# Mutating a nanobody against a TNase-like protein from Nostocales

The nanobody (VHH) covers a patch of loops, helices and strand on a TNase-like domain-containing protein from Nostocales. The surface mixes exposed hydrophobic side chains with a strongly charged loop. All structures and binding outcomes here are computational predictions, and none comes from an experiment.

Target sequence, possibly one domain of the protein: MPLSEDWTVASVADGDTITVKRDGETKKIRFCGIDAVEKQQKLGPQAKTYLQSLIDKGDGTVMVIPIEQDKYGRTVAEVFVKPRPGTPGYRSEEEIFLNGDMVRAGFARHYTRYSNNCPNKVVIEQSEQMAIASKAGVWNDPNAVPPWEFRKQKR

Starting nanobody: QVQLVETGGGLVQAGGSLRLSCATSGFDIRLYRVGWYRQAPGKERELVASIYLSGRINYADSVKGRFTISRDNAKNTISLEMNSLKPDDTAVYYCNIRHPYKPGLNNWGQGTQVTVSS

Predicted starting complex, target first:
């Protein structure tokens, strides 16, 4: 089981990429096993705002469980937030799995090509089925294009 | 048919050890936060230990260093190894699973009695 690491979020780039800092060290984090809508896609701004709202529930502190480095120097990771005590809808001692929750909310898709090494791949899969069933986010738009297809069309 | 069945309770002298086991069926425990709670006579049910999806383990202050929670996904079991037991550890112990997105959705076992005599 990977060791957990607590970091402060310095910035949110989009729905699956953040920059974190701790004791003068900075890391760029790519969320394992998911692919969020691109900034230029219909729900891009909302995906970024939603991720920021999850991070805010823990006062900007996230737990980063690193999996690997990608070829761009980003740390591929599972990311969690511990909500502040008293946060509406959450009991004390809970954790929010950001990778899965971005998918459940319909702002990201399970990226099956790249999820093999994610410890909680099964949760990511269930999250997508929940998003589809509830028509969350992109699943409420019959014309929505997956981010990896969107990137191919922009080429 | 979600089921959780606790075993391993009993009577033990102070300073002794017990190992509790929770057999689970009807669901994939990898999808859930898992834990052990206890309830002593006249008191509220309290958290003893939990394992989160992150792999983080949380222990109540009163049991840190004495109790160890573990899970075996292949056997669908959750365990609690209890050492250096004290009379204050006397309680009914319950295993618990919790859904990651529906915080009010919980499943509990029937409980197993642990009694620590002086």
């Amino acid at each position: 089981m990977p060791l957990s690491e607590d970091w402060t979020v310095a910035s949110v780039a989009d729905g699956d990429t953040i920059t974190v800092k701790r004791d003068g060290e900075t890391k760029k984090i790519r969320f394992c096993g998911i692919d969020a809508v691109e900034k230029q896609q219909k729900l891009g701004p909302q995906a970024k705002t939603y991720l920021q709202s999850l991070i805010d529930k823990g006062d900007g502190t996230v737990m980063v469980i690193p999996i690997e480095q990608d070829k761009y120097g980003r740390t591929v990771a599972e990311v969690f937030v511990k909500p502040r005590p008293g946060t509406p809808g959450y009991r004390s001692e809970e954790e929010i799995f950001l990778n899965g929750d971005m998918v459940r909310a319909g702002f990201a898709r399970h990226y099956t090509r790249y999820s093999n090494n994610c410890p909680n791949k099964v949760v990511i899969e269930q999250s997508e089925q929940m998003a589809i069933a509830s028509k969350a986010g992109v699943w409420n738009d019959p014309n929505a294009v997956p981010p990896w297809e969107f990137r191919k069309q922009k080429r | 048919q979600v089921q959780l069945v606790e075993t391993g309770g009993g009577l033990v002298q102070a300073g002794g050890s017990l190992r509790l086991s929770c057999a689970t069926s009807g669901f994939d425990i990898r999808l859930y936060r898992v834990g052990w709670y206890r309830q002593a006579p006249g008191k509220e049910r309290e958290l003893v230990a939990s394992i989160y999806l992150s792999g983080r383990i949380n222990y109540a202050d009163s049991v840190k260093g004495r109790f160890t929670i573990s899970r075996d996904n292949a056997k669908n079991t959750i365990s609690l190894e209890m050492n250096s037991l004290k009379p204050d550890d006397t309680a009914v112990y319950y295993c618990n699973i919790r859904h990651p997105y529906k915080p009010g959705l919980n499943n509990w076992g029937q409980g197993t009695q642990v009694t620590v005599s002086s």

Residues are numbered sequentially along each chain, without an antibody numbering scheme. The binder's CDR1 initially meets the target helix bearing V122, V123 and Q126, while CDR2 lies against target F80, E93 and E95. CDR3 reaches target R91, E94 and the helical residues G100, D101, R104 and M130. Each mutant is made from and compared with the template, the best design so far.

## 1. S54L/G55N/R56F/Y101N

This mutant is a much poorer predicted binder. In the template, binder S54 hydrogen-bonds to target E95, R56 forms a salt bridge with it, and Y101 rests against the target's helices. Leucine and phenylalanine cannot supply those polar bonds, but the mutant has no reliable pose, and no single mutation can be blamed.

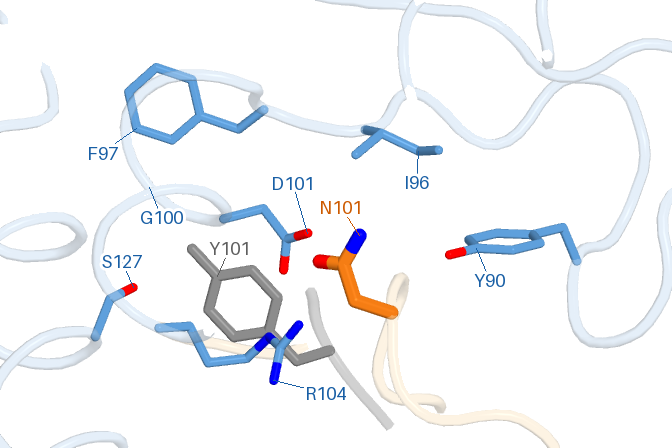
Y101N near target F97, D101 and R104, with the old side chain gray, the new one orange and target residues blue. Only one of the repeated predictions is pictured each time, with dashes for its possible hydrogen bonds; the text counts only contacts that most of the models share.

## 2. S54H

With S54H in CDR2, the modelled interface deteriorates sharply. Histidine retains serine's contact with target F80 and its hydrogen bond to E95, and also reaches M63 and I65. Elsewhere, binder Y101 loses target M130. The contacts do not readily explain so large a drop, though the site may suit only a small side chain.

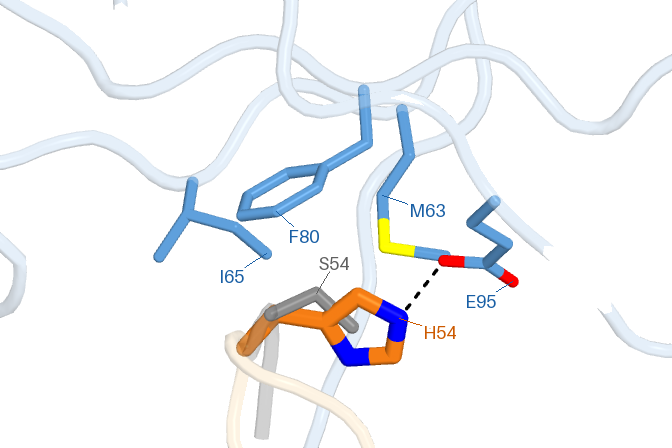
S54H beside target M63, I65, F80 and E95.

## 3. L31H/S54W/H99S/P103Y

The result is a far poorer predicted binder that cannot be placed with confidence. Binder L31 normally nestles against target V122, V123 and Q126, whereas H99 and P103 only graze the target. A polar histidine against the valines or a bulky tryptophan at position 54 could be responsible.

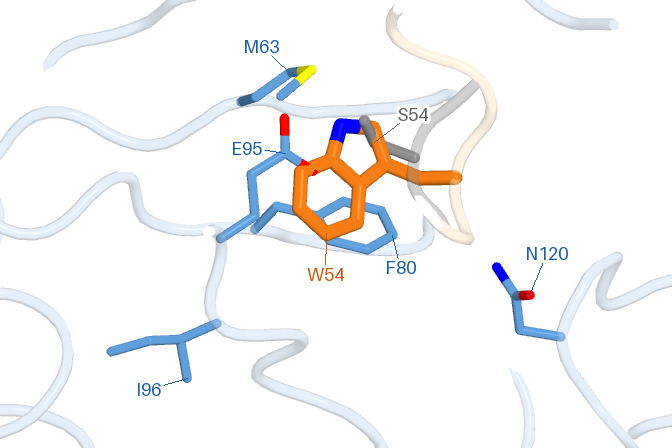
S54W, laid onto the template's pose, near target M63, F80 and E95.

## 4. R33P/Y52F/Y101L/L105D

Predicted binding is essentially unchanged. Binder F52 gives up tyrosine's hydrogen bond to the target E93 backbone but lies along E93, E94 and E95. Binder L101 leaves target G100, D101 and R104 for V123 and S127, keeping M130. Neither P33 nor D105 makes a lasting contact. Gains and losses may cancel, and the template stays.

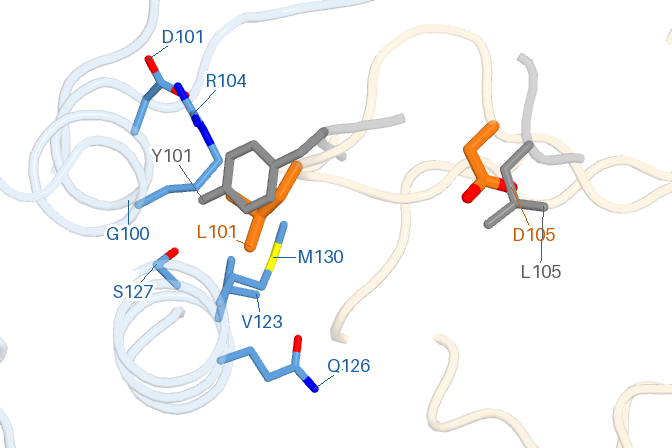
Y101L and L105D, with target R104, V123, S127 and M130.

## 5. Y101N/K102I

The modelled interface improves with this CDR3 pair. Binder N101 covers less surface than tyrosine but hydrogen-bonds to the backbone of target F97 and still touches D101. I102 settles against target R104 and M130, where lysine made no stable contact, and binder P103 gains target G89 and Y90. The pair seems to divide the work between a polar anchor and a hydrophobic contact. Both mutations enter the template.

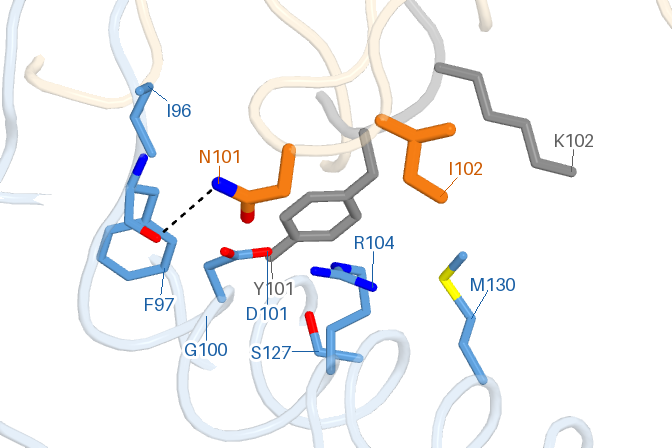
Y101N and K102I beside target F97, D101, R104 and M130.

## 6. I102T

I102T gives a poorer predicted binder. Threonine only brushes target R104 and M130, and neighbouring binder N101 loses its bond to target F97. The larger, nonpolar isoleucine probably fits better against methionine and the aliphatic part of arginine, steadying the loop.

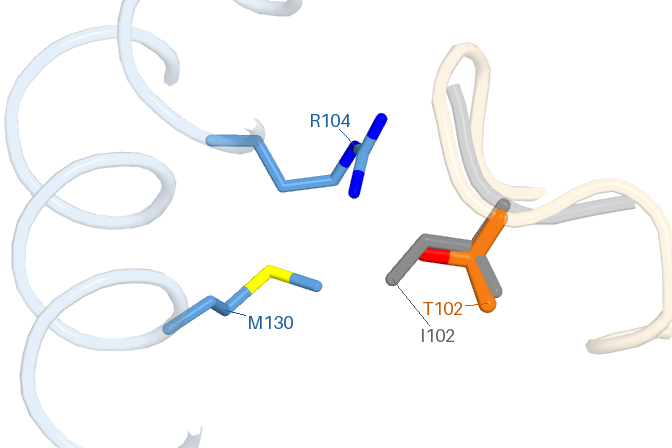
I102T next to target R104 and M130.

## 7. Y32K/R56K

The modelled interface deteriorates severely, leaving no dependable pose. In the template, binder Y32 skims target Q126, and R56 pairs with E95 near the positive K82. Lysine preserves the charge at 56 but lacks arginine's broad hydrogen-bonding group. Either that difference or the new charge at 32 could matter.

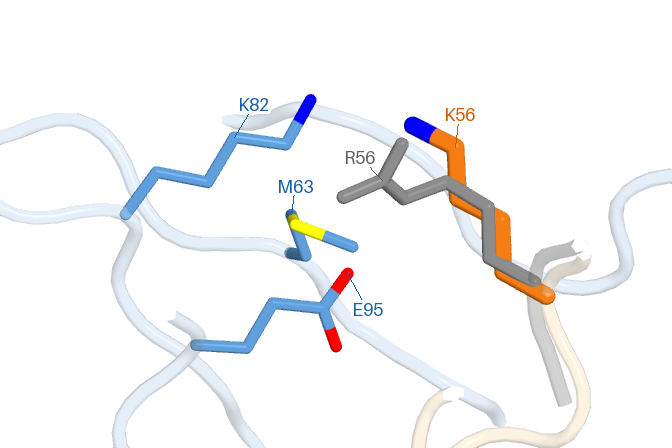
R56K, laid onto the template's pose, near target M63, K82 and E95.

## 8. Y52F/L53F/S54R/I102V

This combination is a much poorer predicted binder, and its placement is uncertain. Binder L53 ordinarily sits among target F80, N120 and V123, with a backbone hydrogen bond to N120. Enlarging both 53 and 54 may crowd this region, while valine offers less hydrophobic surface at 102.

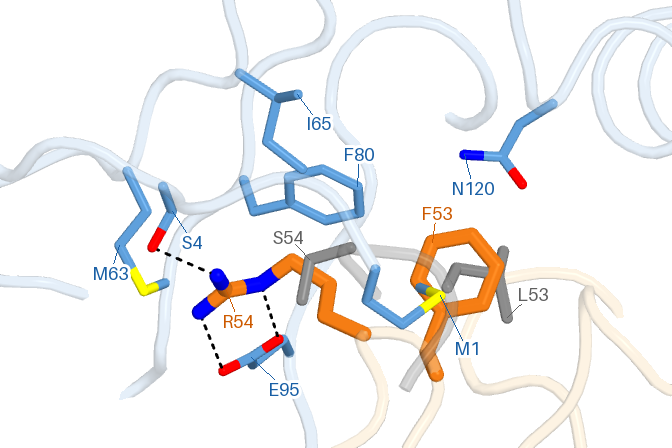
L53F and S54R near target M63, F80, E95 and N120.

## 9. R30L/Y32D/S54H/N101R

The modelled interface deteriorates markedly, and the pose shifts. Binder R101 trades the bond to target F97 for a salt bridge with D101 and hydrogen bonds to Y50 and Y90, but approaches the positive K57 and R104. Binder D32 bonds to the target E95 backbone, H54 again reaches M63 and I65, and L31 loses V122, V123 and Q126. The new polar contacts apparently cannot offset the disruption.

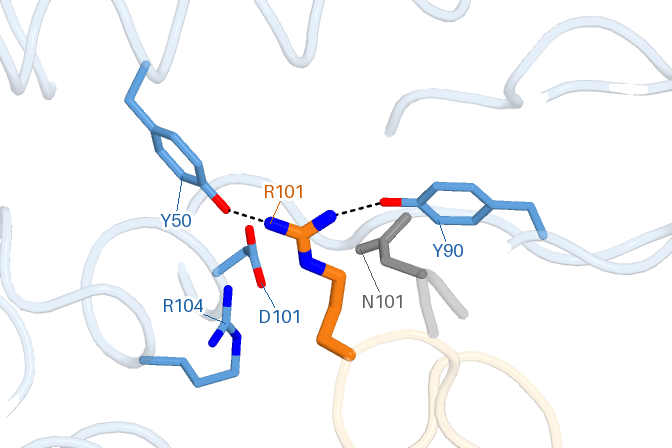
N101R, with the old binder laid onto the new pose, near target Y50, Y90, D101 and R104.

## 10. R30N/Y32E/S54E/I102F

A far poorer predicted binder results, with no trustworthy pose. Glutamate at binder position 54 would put negative charge beside target E95, where serine forms a hydrogen bond. Repulsion is plausible, but cannot be separated from the changes in CDR1 and at 102.

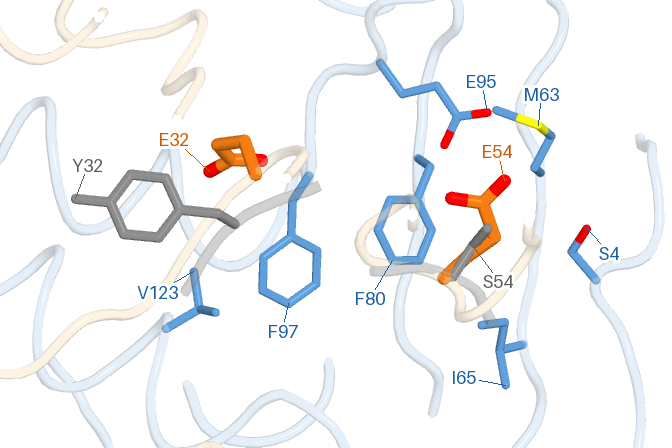
S54E and Y32E, with target F80, E95, F97 and V123.

## 11. R30L/Y52F/G55R/N58Y

This mutant is a better predicted binder. Binder Y58 lies against target E93, which asparagine did not steadily reach. Binder L47 also meets E93, and R56 now bridges both E93 and E95. F52 keeps its packing without tyrosine's hydrogen bond, while L30 and R55 touch the target only lightly. Closer engagement of E93 may explain the gain, though no mutation is isolated. All four are carried forward.

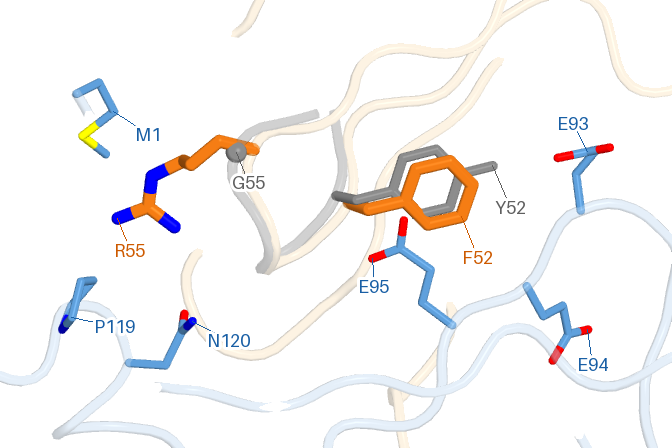
Y52F and G55R near target E93, E94, E95, P119 and N120.

## 12. R55G/Y58N/N101L/N106T

Here the modelled interface deteriorates greatly. Binder N58 hydrogen-bonds to target E93 in place of tyrosine's packing, and R56 loses its bridge to E93. Binder L101 contacts target G100, V123, S127 and M130 but cannot make asparagine's bond to F97. G55 and T106 have no lasting contacts. Weaker anchoring in both CDR2 and CDR3 is a likely cause.

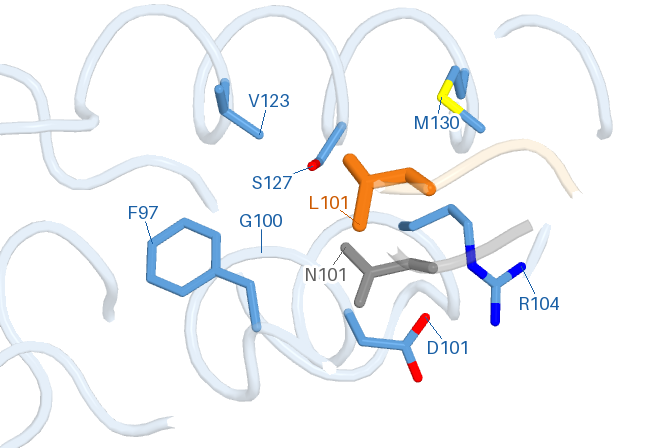
N101L among target F97, V123, S127 and M130.

## 13. N106E

N106E in CDR3 yields a better predicted binder. Asparagine barely reaches target R91, whereas glutamate forms a salt bridge with it. Binder framework residue Y37 gains a hydrogen bond to R91, and R98 packs against it. The acid probably also eases repulsion between R91 and the binder's nearby arginines. E106 joins the template.

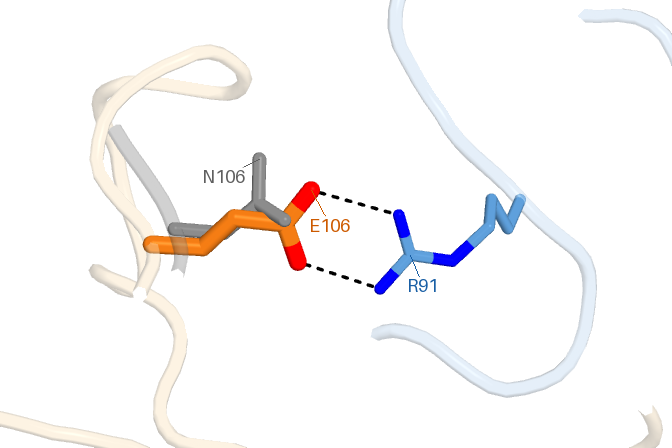
N106E beside target R91.

## 14. Y58S/N101L

The pair makes a much poorer predicted binder. Binder S58 loses tyrosine's contact with target E93, and L101 again exchanges the F97 bond for packing around V123, S127 and M130. Binder Y37 also loses its bond to target R91. Leucine at 101 was tolerated in mutant 4, so its cost may depend on what it replaces and on its neighbours.

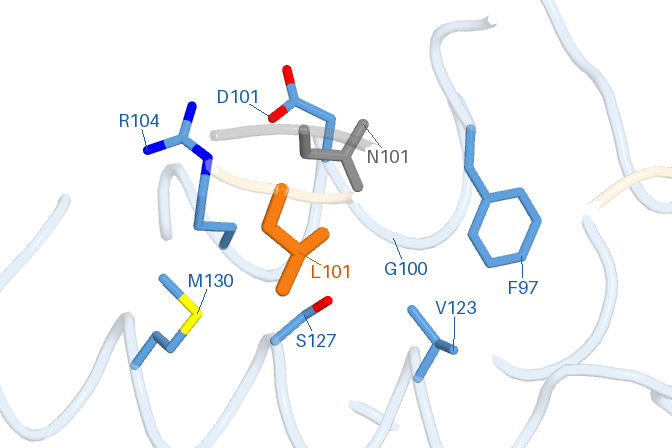
N101L with target F97, D101, V123 and M130.

## 15. N101F

With N101F, the modelled interface deteriorates. The ring contacts target F97, G100, D101 and R104 but cannot reproduce asparagine's hydrogen bond. Binder P100 gains a backbone hydrogen bond to target F97 while losing its packing there, and H99 loses its bond to Q126. In this loop, a compact polar anchor appears more useful than added bulk.

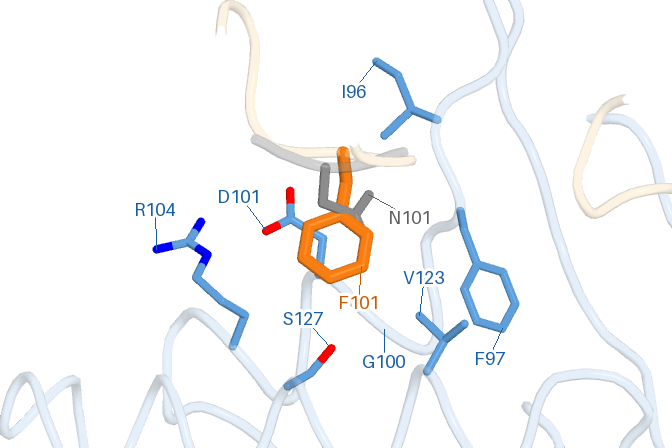
N101F near target F97, G100, D101 and R104.

## 16. S54Y/R55I/R56Y/P103N

This mutant is a far poorer predicted binder and lacks a credible pose. It removes binder R56's salt bridges to target E93 and E95, enlarges S54, and replaces the proline resting on target G89 and Y90. Lost charge pairing and crowding are both plausible causes.

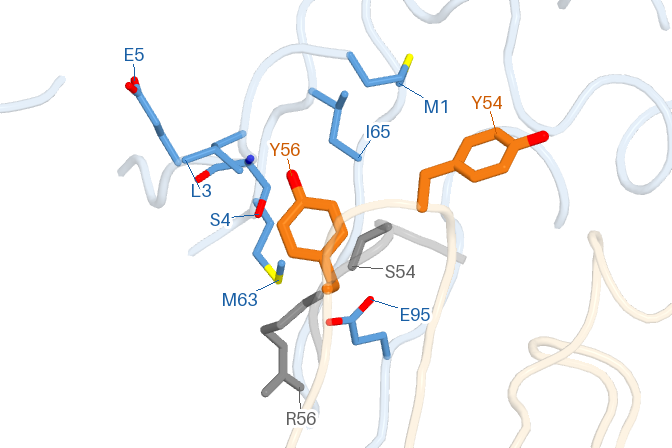
R56Y and S54Y, laid onto the template's pose, near target M63, I65 and E95.

## What the predictions favor

The best design is mutant 13, carrying R30L/Y52F/G55R/N58Y/Y101N/K102I/N106E. It is a far better predicted binder than the starting nanobody, and its interface is modelled with confidence.

Final sequence: QVQLVETGGGLVQAGGSLRLSCATSGFDILLYRVGWYRQAPGKERELVASIFLSRRIYYADSVKGRFTISRDNAKNTISLEMNSLKPDDTAVYYCNIRHPNIPGLENWGQGTQVTVSS

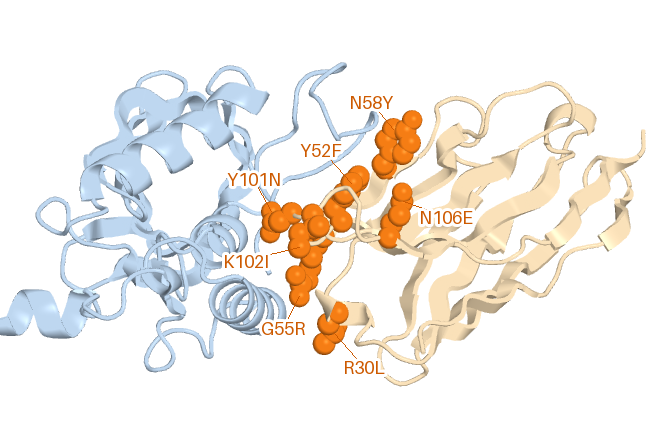
The final complex, with the target pale blue, the binder pale orange and side chains that differ from the start as orange spheres.

For the target's charged loop, the predictions favor complementary charges: binder R56 against E93 and E95, R98 against E94, and E106 against R91, supported by Y37. Aromatic rings at binder positions 52 and 58 lie along the glutamates, although their individual contributions are untested. Binder L31 and L53 cover the hydrophobic surface formed by target F80, V122 and V123. In CDR3, the favored pairing is asparagine at 101, bonding to the target F97 backbone, with isoleucine at 102 against target R104 and M130.

The predictions argue against a bulky ring at 101 or a small polar residue at 102 in that pairing. They also favor keeping S54 and R56: every mutant that replaces either is a much poorer predicted binder, although only S54H is tested alone. Extra contacts are not enough on this surface, where the small serine at 54 fares better than a histidine that touches more of the target.